# Reading an antibody interface on a DUF1659 protein

An arginine on one strand of the target reached both chains of the starting antibody. Around it lay more basic strand residues, a loop bearing asparagines and a partly hydrophobic helix. The target was a DUF1659 domain-containing protein from Peptococcus simiae, and the binder was an antibody Fv. Nothing was measured: every structure and outcome here came from computational prediction.

Target sequence: MALTLKSKRLRVAMNVGEDAKGKKRIRSRSFANINFDANESQLHSACTAVASLLTGSPDEFSLVTENVLTAG

Starting binder: VH: QVQLQESGPGLVKPSQTLSLTCTVSGYSITSGYMWNWIRQHPGKGLEWIGYINDDGDIDYNPSLKSRVTISRDTSKNQFSLKLSSVTAADTAVYYCARLMGYEAYWGQGTLVTVSS VL: DVVMTQSPLSLPVTLGQPASISCRSSQSLVINGALYFLEWFQQRPGQSPRLLIYGISNRASGVPDRFSGSGSGTDFTLKISRVEAEDVGVYYCYQGLLEPQTFGQGTKLEIK

The two are predicted to dock like this:
Amino acid sequence: MALTLKSKRLRVAMNVGEDAKGKKRIRSRSFANINFDANESQLHSACTAVASLLTGSPDEFSLVTENVLTAG
Amino acid sequence: QVQLQESGPGLVKPSQTLSLTCTVSGYSITSGYMWNWIRQHPGKGLEWIGYINDDGDIDYNPSLKSRVTISRDTSKNQFSLKLSSVTAADTAVYYCARLMGYEAYWGQGTLVTVSS
Amino acid sequence: DVVMTQSPLSLPVTLGQPASISCRSSQSLVINGALYFLEWFQQRPGQSPRLLIYGISNRASGVPDRFSGSGSGTDFTLKISRVEAEDVGVYYCYQGLLEPQTFGQGTKLEIK
Repeated sequence: MALTLKSKRLRVAMNVGEDAKGKKRIRSRSFANINFDANESQLHSACTAVASLLTGSPDEFSLVTENVLTAG
Repeated sequence: QVQLQESGPGLVKPSQTLSLTCTVSGYSITSGYMWNWIRQHPGKGLEWIGYINDDGDIDYNPSLKSRVTISRDTSKNQFSLKLSSVTAADTAVYYCARLMGYEAYWGQGTLVTVSS
Repeated sequence: DVVMTQSPLSLPVTLGQPASISCRSSQSLVINGALYFLEWFQQRPGQSPRLLIYGISNRASGVPDRFSGSGSGTDFTLKISRVEAEDVGVYYCYQGLLEPQTFGQGTKLEIK
């Protein structure tokens, strides 16, 4: 059994305030511009840096991967 | 594989609304990424119009924001562009595109001419 | 806005000779060594753009190895080691880090 990486992207979710009904407004951006050698600590630090360039405050950073599962 | 295809009228009269639809196959527009509209004036470079992302959030080029609307129909896996109050300056080839790092995909482009 | 400035805008080249295209961004497109926001697109005459180089230096699928990208921070270069007839077209650098997303002006490569 093997997982083969098919795609990898970061998702940066920003809290940009509330709507008229008081619900939190989240605006997210996804980036596939990842150095594949970067470890998770480097990716988190980069997400923090990207968030500082965006409107709002950080809500959530996610690493999204898609893998093909093969018999090996 | 992911494919994008623009559709819509190629001729629009001044002051009317330009309306285009991008049909996406091979990937759900709600599963990830940002889904862009870009245009290219005759003999000129590329201008980003705006996007709708997988969560339905929209952003526009400030230069066009007052006249532009981007929307989607997730049941048809389509996203659309409307540009109101067009003039001859809006004549361009219009592309839909997914522009994310190592997997960028462009439609074929469609020429929209604004003429009386 | 992130301004992307290409040089030269017109690049006549003799077949078989090298070509080099420069792109400068008004802001860094490399975030902490982990995120690389510089792509090159090729637009052949009469065609839509296609991805050539992503993340500064990585060739997209199906792109010949005579194409290479390099650079850091704000200064980037696309090189073609030996220009072939099918390389005629316009080359654009692009950034999607900040909105509005922006392209360089384009460099028209043609055979002299």

Binder residues are marked HC (heavy chain) or LC (light chain), and unmarked residues belong to the target. Numbering runs sequentially along each chain rather than by an antibody scheme. Each step tested a change against the baseline, the best design up to that point.

## Step 1: HC p.Tyr27Asp

HC Tyr27, in CDR-H1, only grazed Arg9. With aspartate there, the complex seemed just as tightly bound in the model, and the baseline stood. HC Asp27 made no lasting contact, although the HC Gly32 backbone gained a hydrogen bond to Arg9. The position was probably too peripheral for the charge to matter.

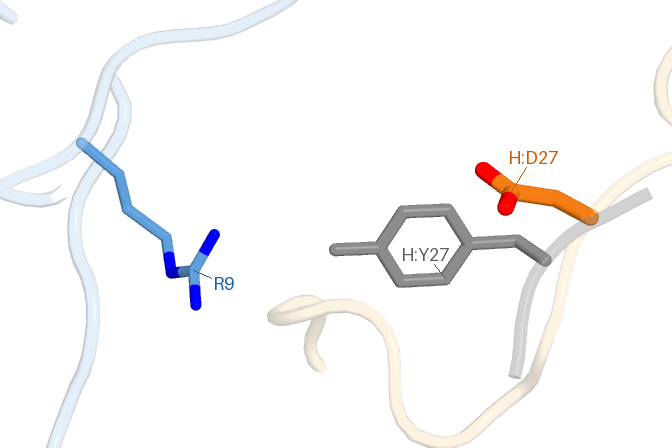
HC p.Tyr27Asp beside Arg9, with the old side chain gray, the new one orange and target residues blue. These views use one predicted model apiece and draw its polar contacts as dashes; some don't hold up in repeat predictions, and the text doesn't count them.

## Step 2: LC p.Leu35Pro

LC Leu35, in CDR-L1, nestled against Leu10, Ile34 and Ala46. The proline variant lost predicted affinity and was dropped. Proline made no stable contact, and LC Ile31 and LC Asn32 slipped off Ala46. Its short ring probably could not fill the hydrophobic pocket between strand and helix.

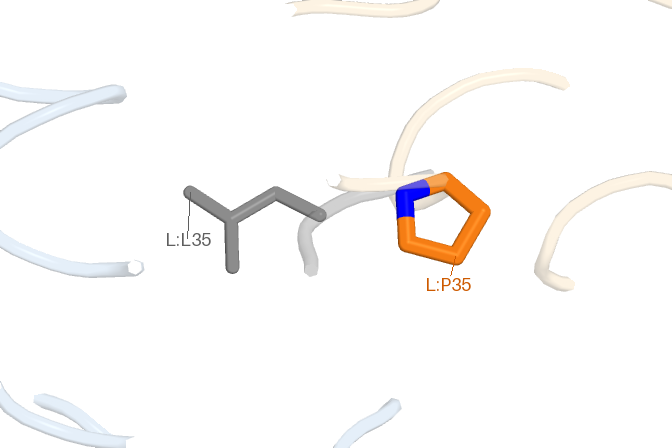
LC p.Leu35Pro, with the old binder superimposed on the new pose and no target residue near enough to draw.

## Step 3: LC p.Phe37Tyr

LC Phe37, also in CDR-L1, lay against Phe31 and Asn33. In a word, the prediction for tyrosine was "worse". The ring kept Phe31 but lost Asn33, suggesting that the added hydroxyl fitted poorly here. Phenylalanine stayed.

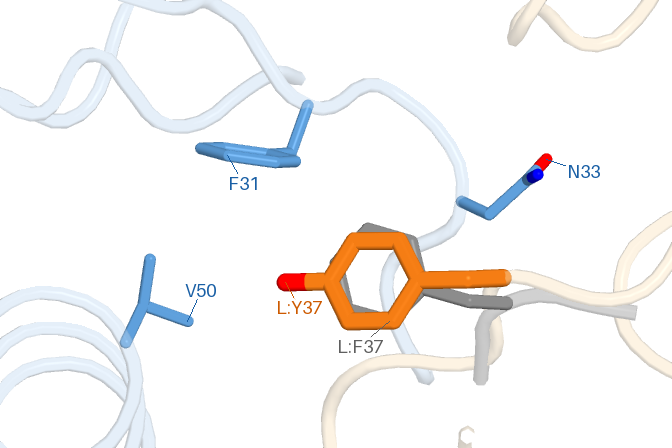
LC p.Phe37Tyr with Phe31, Asn33 and Val50.

## Step 4: HC p.Asp54Glu

HC Asp54, in CDR-H2, had no persistent contact with the target. With glutamate, the modelled grip tightened, and this variant became the baseline. HC Glu54 formed a hydrogen bond to Ser30. The extra methylene probably supplied reach that aspartate lacked.

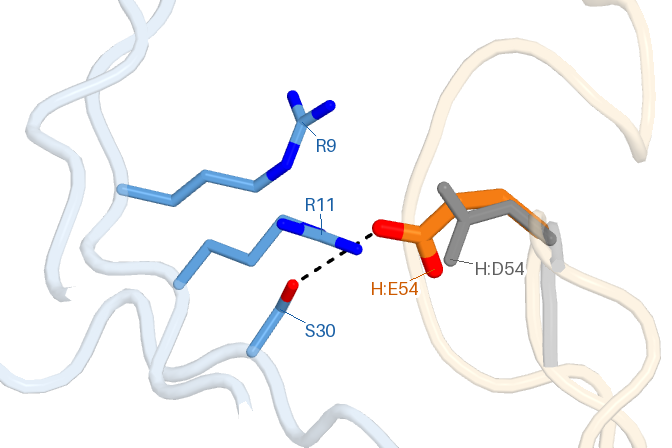
HC p.Asp54Glu with Arg9, Arg11 and Ser30.

## Step 5: LC p.Tyr36Ser

LC Tyr36, in CDR-L1, bonded to Asn33 through its backbone, while its side chain lay against and hydrogen-bonded to Asn35. The serine variant's predicted affinity sank below the baseline, so it was discarded. Serine merely brushed Asn33, and LC Gly33 lost its bond to Asn35. The ring may have held the two loops together.

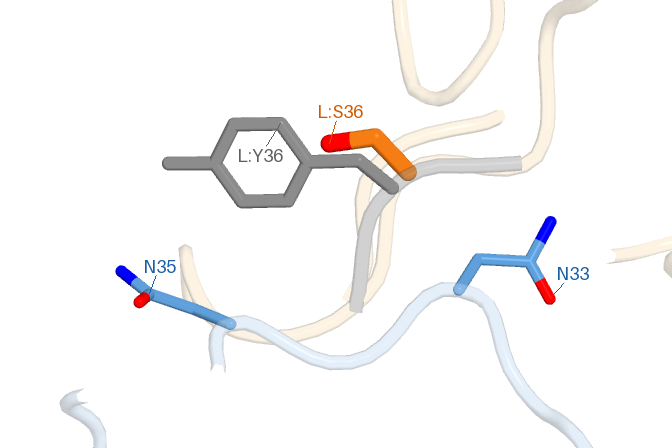
LC p.Tyr36Ser with Asn33 and Asn35.

## Step 6: HC p.Glu54Trp

HC Glu54 was hydrogen-bonded to Ser30. With tryptophan, the computed complex seemed about as tightly bound, and glutamate was retained. The indole spread across Arg11, Ser28, Arg29 and Ser30, but HC Asp55 lost its bonds to Arg11 and Ser28. New packing apparently offset lost polar contacts.

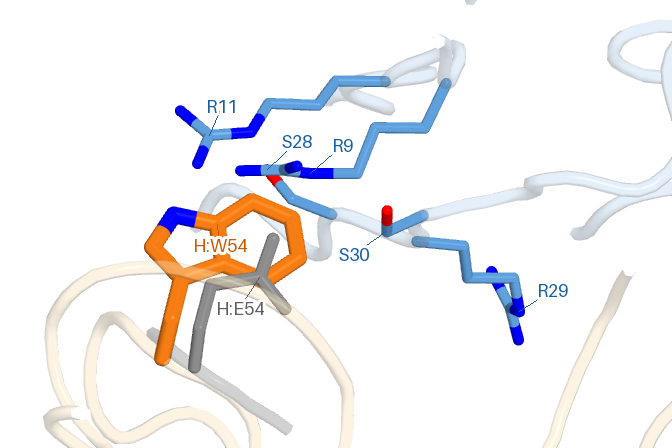
HC p.Glu54Trp with Arg9, Arg11, Ser28, Arg29 and Ser30.

## Step 7: LC p.Phe37Tyr

This change was tried again, now alongside HC Glu54, with LC Phe37 still touching Phe31 and Asn33. The variant lost affinity in the prediction and was set aside. Tyrosine again gave up Asn33, strengthening the inference that the site preferred an unsubstituted ring.

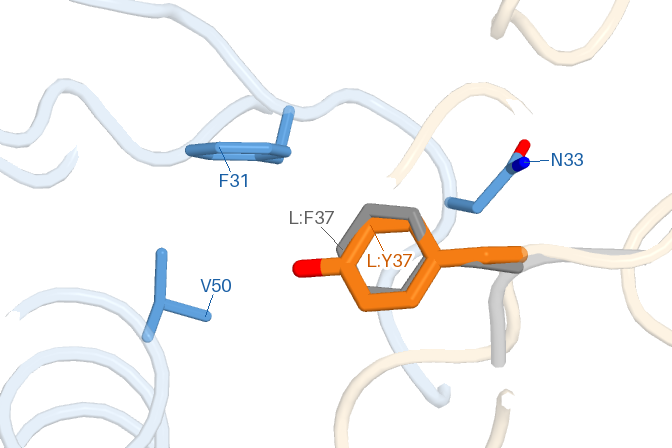
LC p.Phe37Tyr with Phe31, Asn33 and Val50.

## Step 8: HC p.Met100Gly

HC Met100, in CDR-H3, rested on Ser30 and Phe31. The computed verdict on glycine was "better", and the change joined the baseline. Glycine only skimmed Ala32 and Asn33, but HC Tyr102 reached Phe36 and LC Leu35 reached Phe31, while LC Tyr36 lost some hydrogen bonding. Removing bulk may have let the neighbouring residues settle closer.

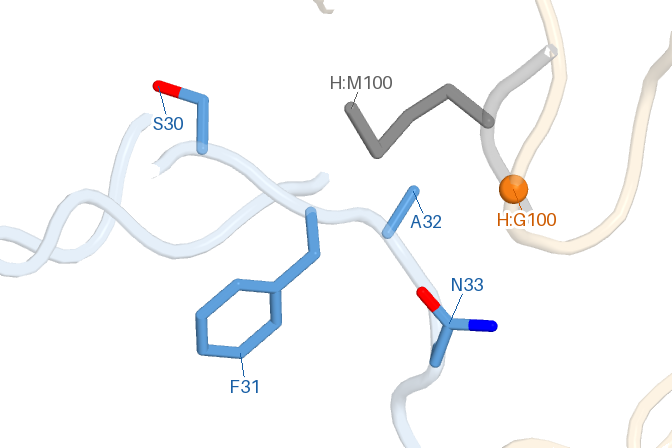
HC p.Met100Gly with Ser30, Phe31, Ala32 and Asn33.

## Step 9: LC p.Leu35Phe

LC Leu35 now touched Leu10, Phe31, Ile34 and Ala46. With phenylalanine, the predicted grip loosened sharply, so leucine remained. The ring kept Ile34 and Ala46 and reached Leu43, but lost Leu10 and Phe31. It was probably too large and flat to sit as leucine had.

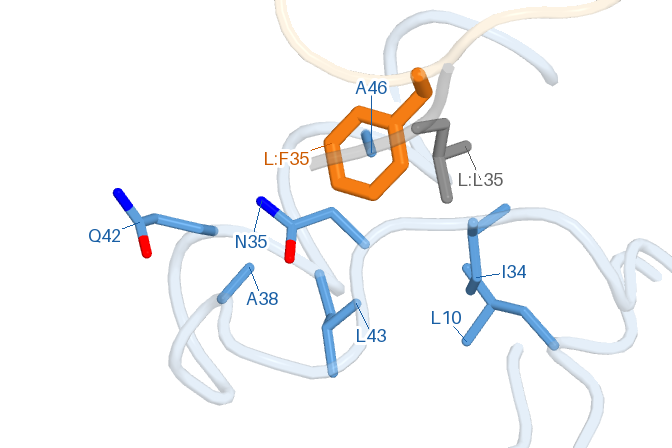
LC p.Leu35Phe with Leu10, Ile34, Asn35, Ala38, Gln42, Leu43 and Ala46.

## Step 10: LC p.Leu97Phe

LC Leu97, in CDR-L3, touched Leu53 and bonded to Arg29 through its backbone. The phenylalanine variant's expected affinity fell below the baseline, and it was not kept. Both contacts survived, but LC Ile31 left Val50 and LC Leu35 left Phe31. The larger ring may have displaced the nearby hydrophobic packing.

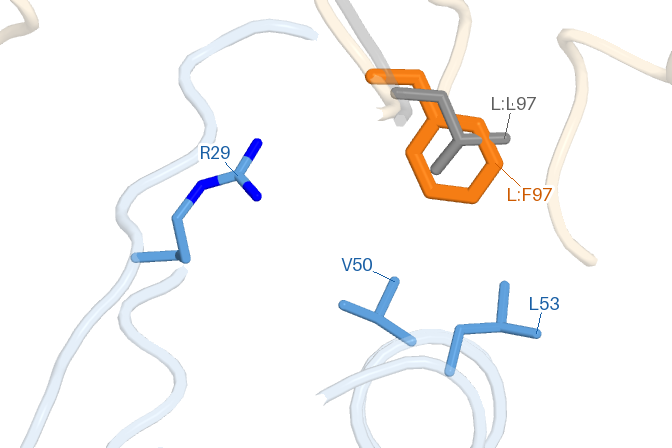
LC p.Leu97Phe with Arg29, Val50 and Leu53.

## Step 11: HC p.Gly32Asp

HC Gly32, in CDR-H1, made only glancing contact with Arg9. With aspartate, the modelled complex seemed far more loosely bound, and glycine stayed. HC Asp32 did form a salt bridge with Arg9, but HC Ser31 lost its backbone bond to that arginine, and HC Asn53 and HC Asp55 lost bonds to Ser28. The loop probably needed glycine's small size or flexibility more than a charge pair.

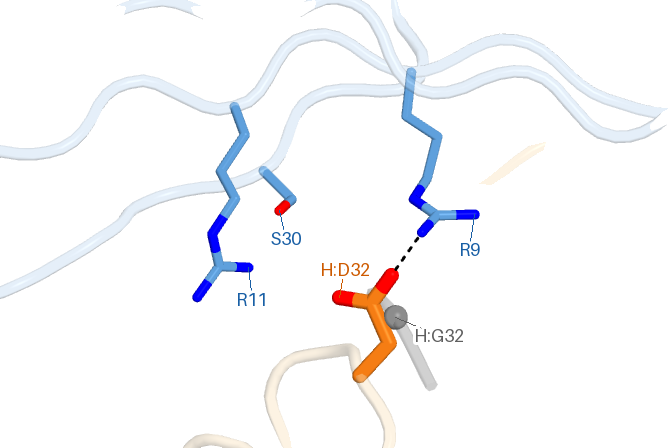
HC p.Gly32Asp with Arg9, Arg11 and Ser30.

## Step 12: HC p.Met34Glu

HC Met34, in CDR-H1, by now only brushed Arg29 and Ser30. The glutamate variant gained predicted affinity and became the baseline. HC Glu34 lay against both residues, forming a salt bridge with Arg29 and a hydrogen bond to the Ser30 backbone. HC Gly100 also gained a backbone bond to Ala32. Glutamate probably suited this basic spot by combining methionine-like reach with a complementary charge.

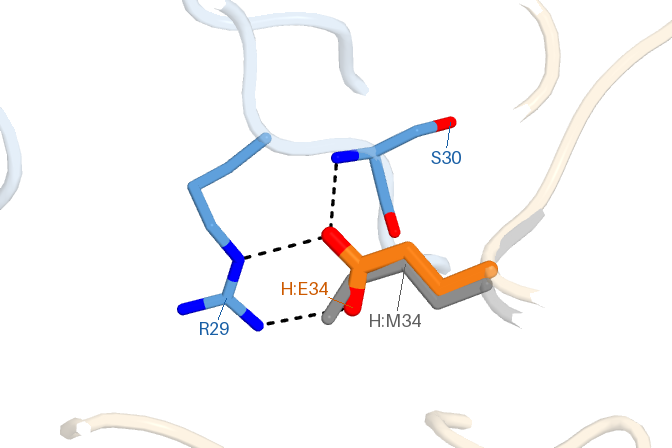
HC p.Met34Glu with Arg29 and Ser30.

## Step 13: LC p.Leu98Gln

LC Leu98, in CDR-L3, leaned on Leu53. The prediction for glutamine came down to "worse", so leucine was kept. Glutamine still touched Leu53, though a polar amide was probably a poorer partner for it. Farther away, HC Glu34 lost its packing against Arg29 and Ser30.

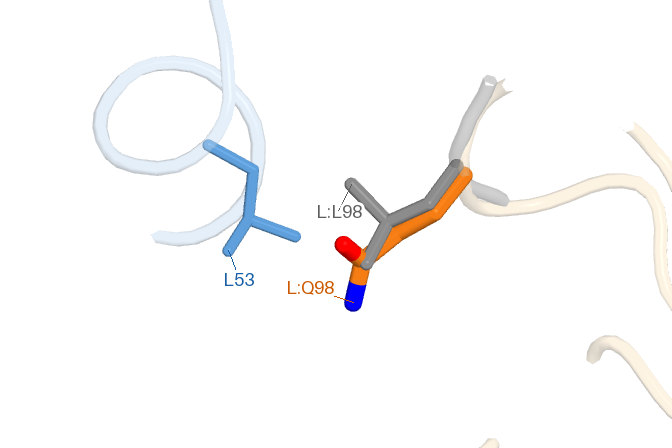
LC p.Leu98Gln with Leu53.

## Step 14: HC p.Asp55Glu

HC Asp55, in CDR-H2, formed a salt bridge with Arg11 and a hydrogen bond to Ser28. With glutamate, the computed grip loosened, and the baseline stood. Both bonds persisted, but HC Tyr33 and HC Glu34 lost hydrogen bonds to Ser30. Aspartate already reached its partners, so extra length may only have added strain.

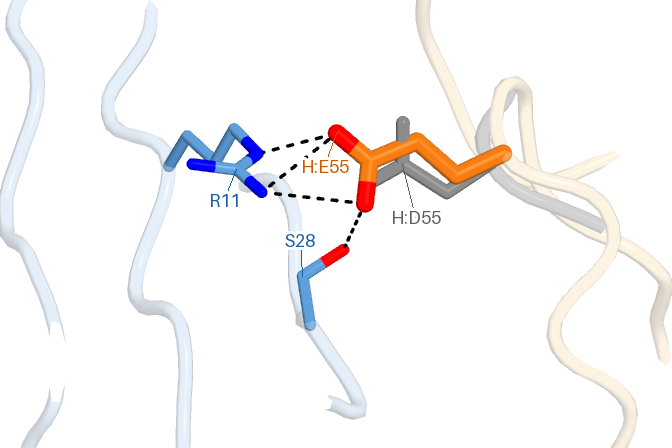
HC p.Asp55Glu with Arg11 and Ser28.

## Step 15: HC p.Ile58Thr

HC Ile58, in CDR-H2, met Arg27 through a backbone hydrogen bond. The threonine variant's predicted affinity dropped below the baseline, and isoleucine remained. That bond survived, so the local contacts did not explain the result. The Ser30 bonds of step 14 vanished again, suggesting that they were fragile regardless of the change.

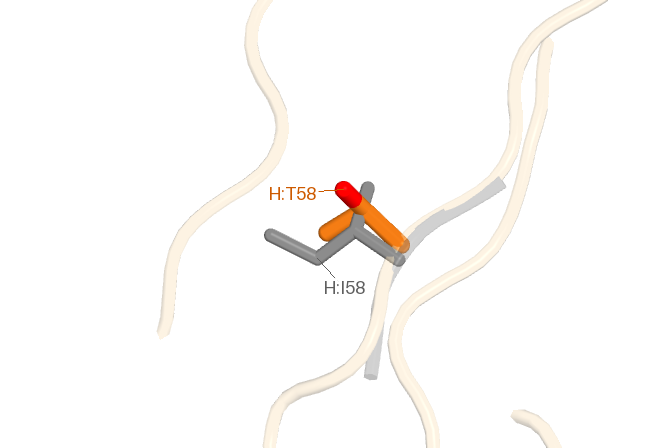
HC p.Ile58Thr, with no target residue near enough to draw.

## Step 16: LC p.Leu35Ile

LC Leu35 still sat among Leu10, Phe31, Ile34 and Ala46. With isoleucine, the complex seemed much more loosely bound in the model, and the change was rejected. Isoleucine lost Phe31 while keeping the others, and the distant Ser30 bonds disappeared again. Taken with proline and phenylalanine, this suggested that the pocket required leucine's particular shape.

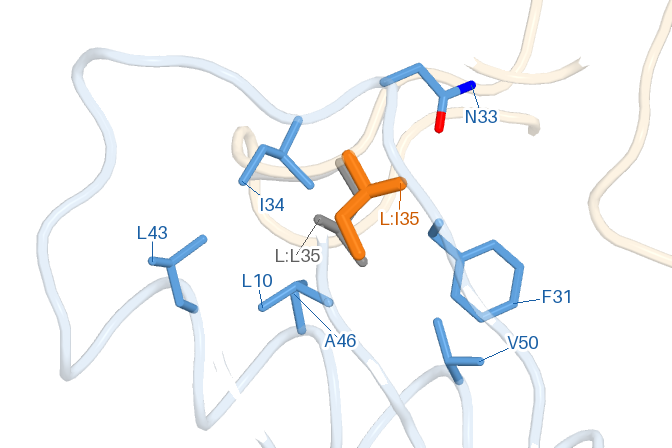
LC p.Leu35Ile with Leu10, Phe31, Asn33, Ile34, Leu43, Ala46 and Val50.

## Step 17: LC p.Tyr36Ser

This change was revisited with LC Tyr36 bonding to Asn33 through its backbone and resting on Asn35. The variant lost a great deal of predicted affinity and was discarded. Serine kept its backbone pairing with Asn33 but lost Asn35, and the Ser30 bonds were again absent. As in step 5, the ring's support of the loop seemed to matter.

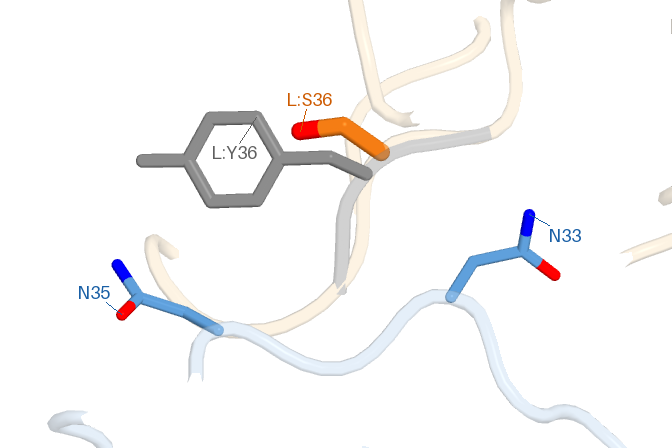
LC p.Tyr36Ser with Asn33 and Asn35.

## The resulting design

The best design was that of step 12, carrying HC p.Met34Glu/p.Asp54Glu/p.Met100Gly and an unchanged light chain. It was predicted to bind far better than the start, with a confidently modelled interface.

Final binder: VH: QVQLQESGPGLVKPSQTLSLTCTVSGYSITSGYEWNWIRQHPGKGLEWIGYINEDGDIDYNPSLKSRVTISRDTSKNQFSLKLSSVTAADTAVYYCARLGGYEAYWGQGTLVTVSS VL: DVVMTQSPLSLPVTLGQPASISCRSSQSLVINGALYFLEWFQQRPGQSPRLLIYGISNRASGVPDRFSGSGSGTDFTLKISRVEAEDVGVYYCYQGLLEPQTFGQGTKLEIK

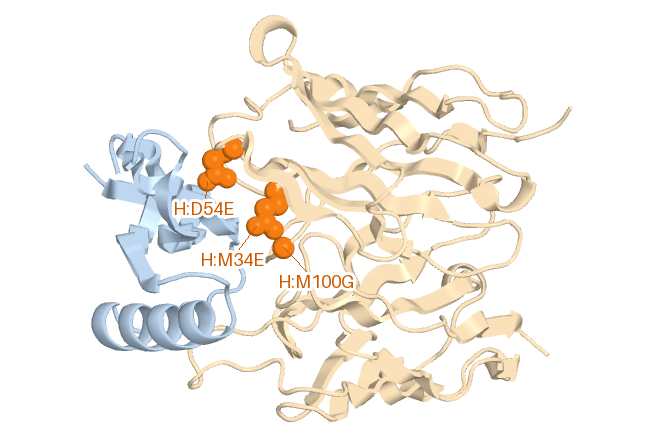
The whole final complex, with the target pale blue, the binder pale orange and side chains that differ from the start as orange spheres.

## What this target wanted

Along the basic strands, the predictions favored acids of the right length: HC Glu34 at Arg29, HC Glu54 at Ser30 and HC Asp55 at Arg11 and Ser28. Tryptophan was tolerated at HC position 54 without a gain. Glycine was preferred at HC positions 32 and 100, and isoleucine over threonine at HC position 58.

On the helix and adjoining loop, they favored closely fitted hydrophobic and aromatic side chains: LC Leu35 in the pocket around Leu10, Phe31, Ile34 and Ala46, LC Tyr36 against Asn35, LC Phe37 against Phe31 and Asn33, and LC Leu97 and LC Leu98 on Leu53.

The predictions argued against reshaping LC Leu35, shrinking LC Tyr36, enlarging LC Leu97, or adding polarity at LC Phe37 or LC Leu98. They also argued against an acid at HC position 32, where a new salt bridge came at the expense of the surrounding hydrogen bonds.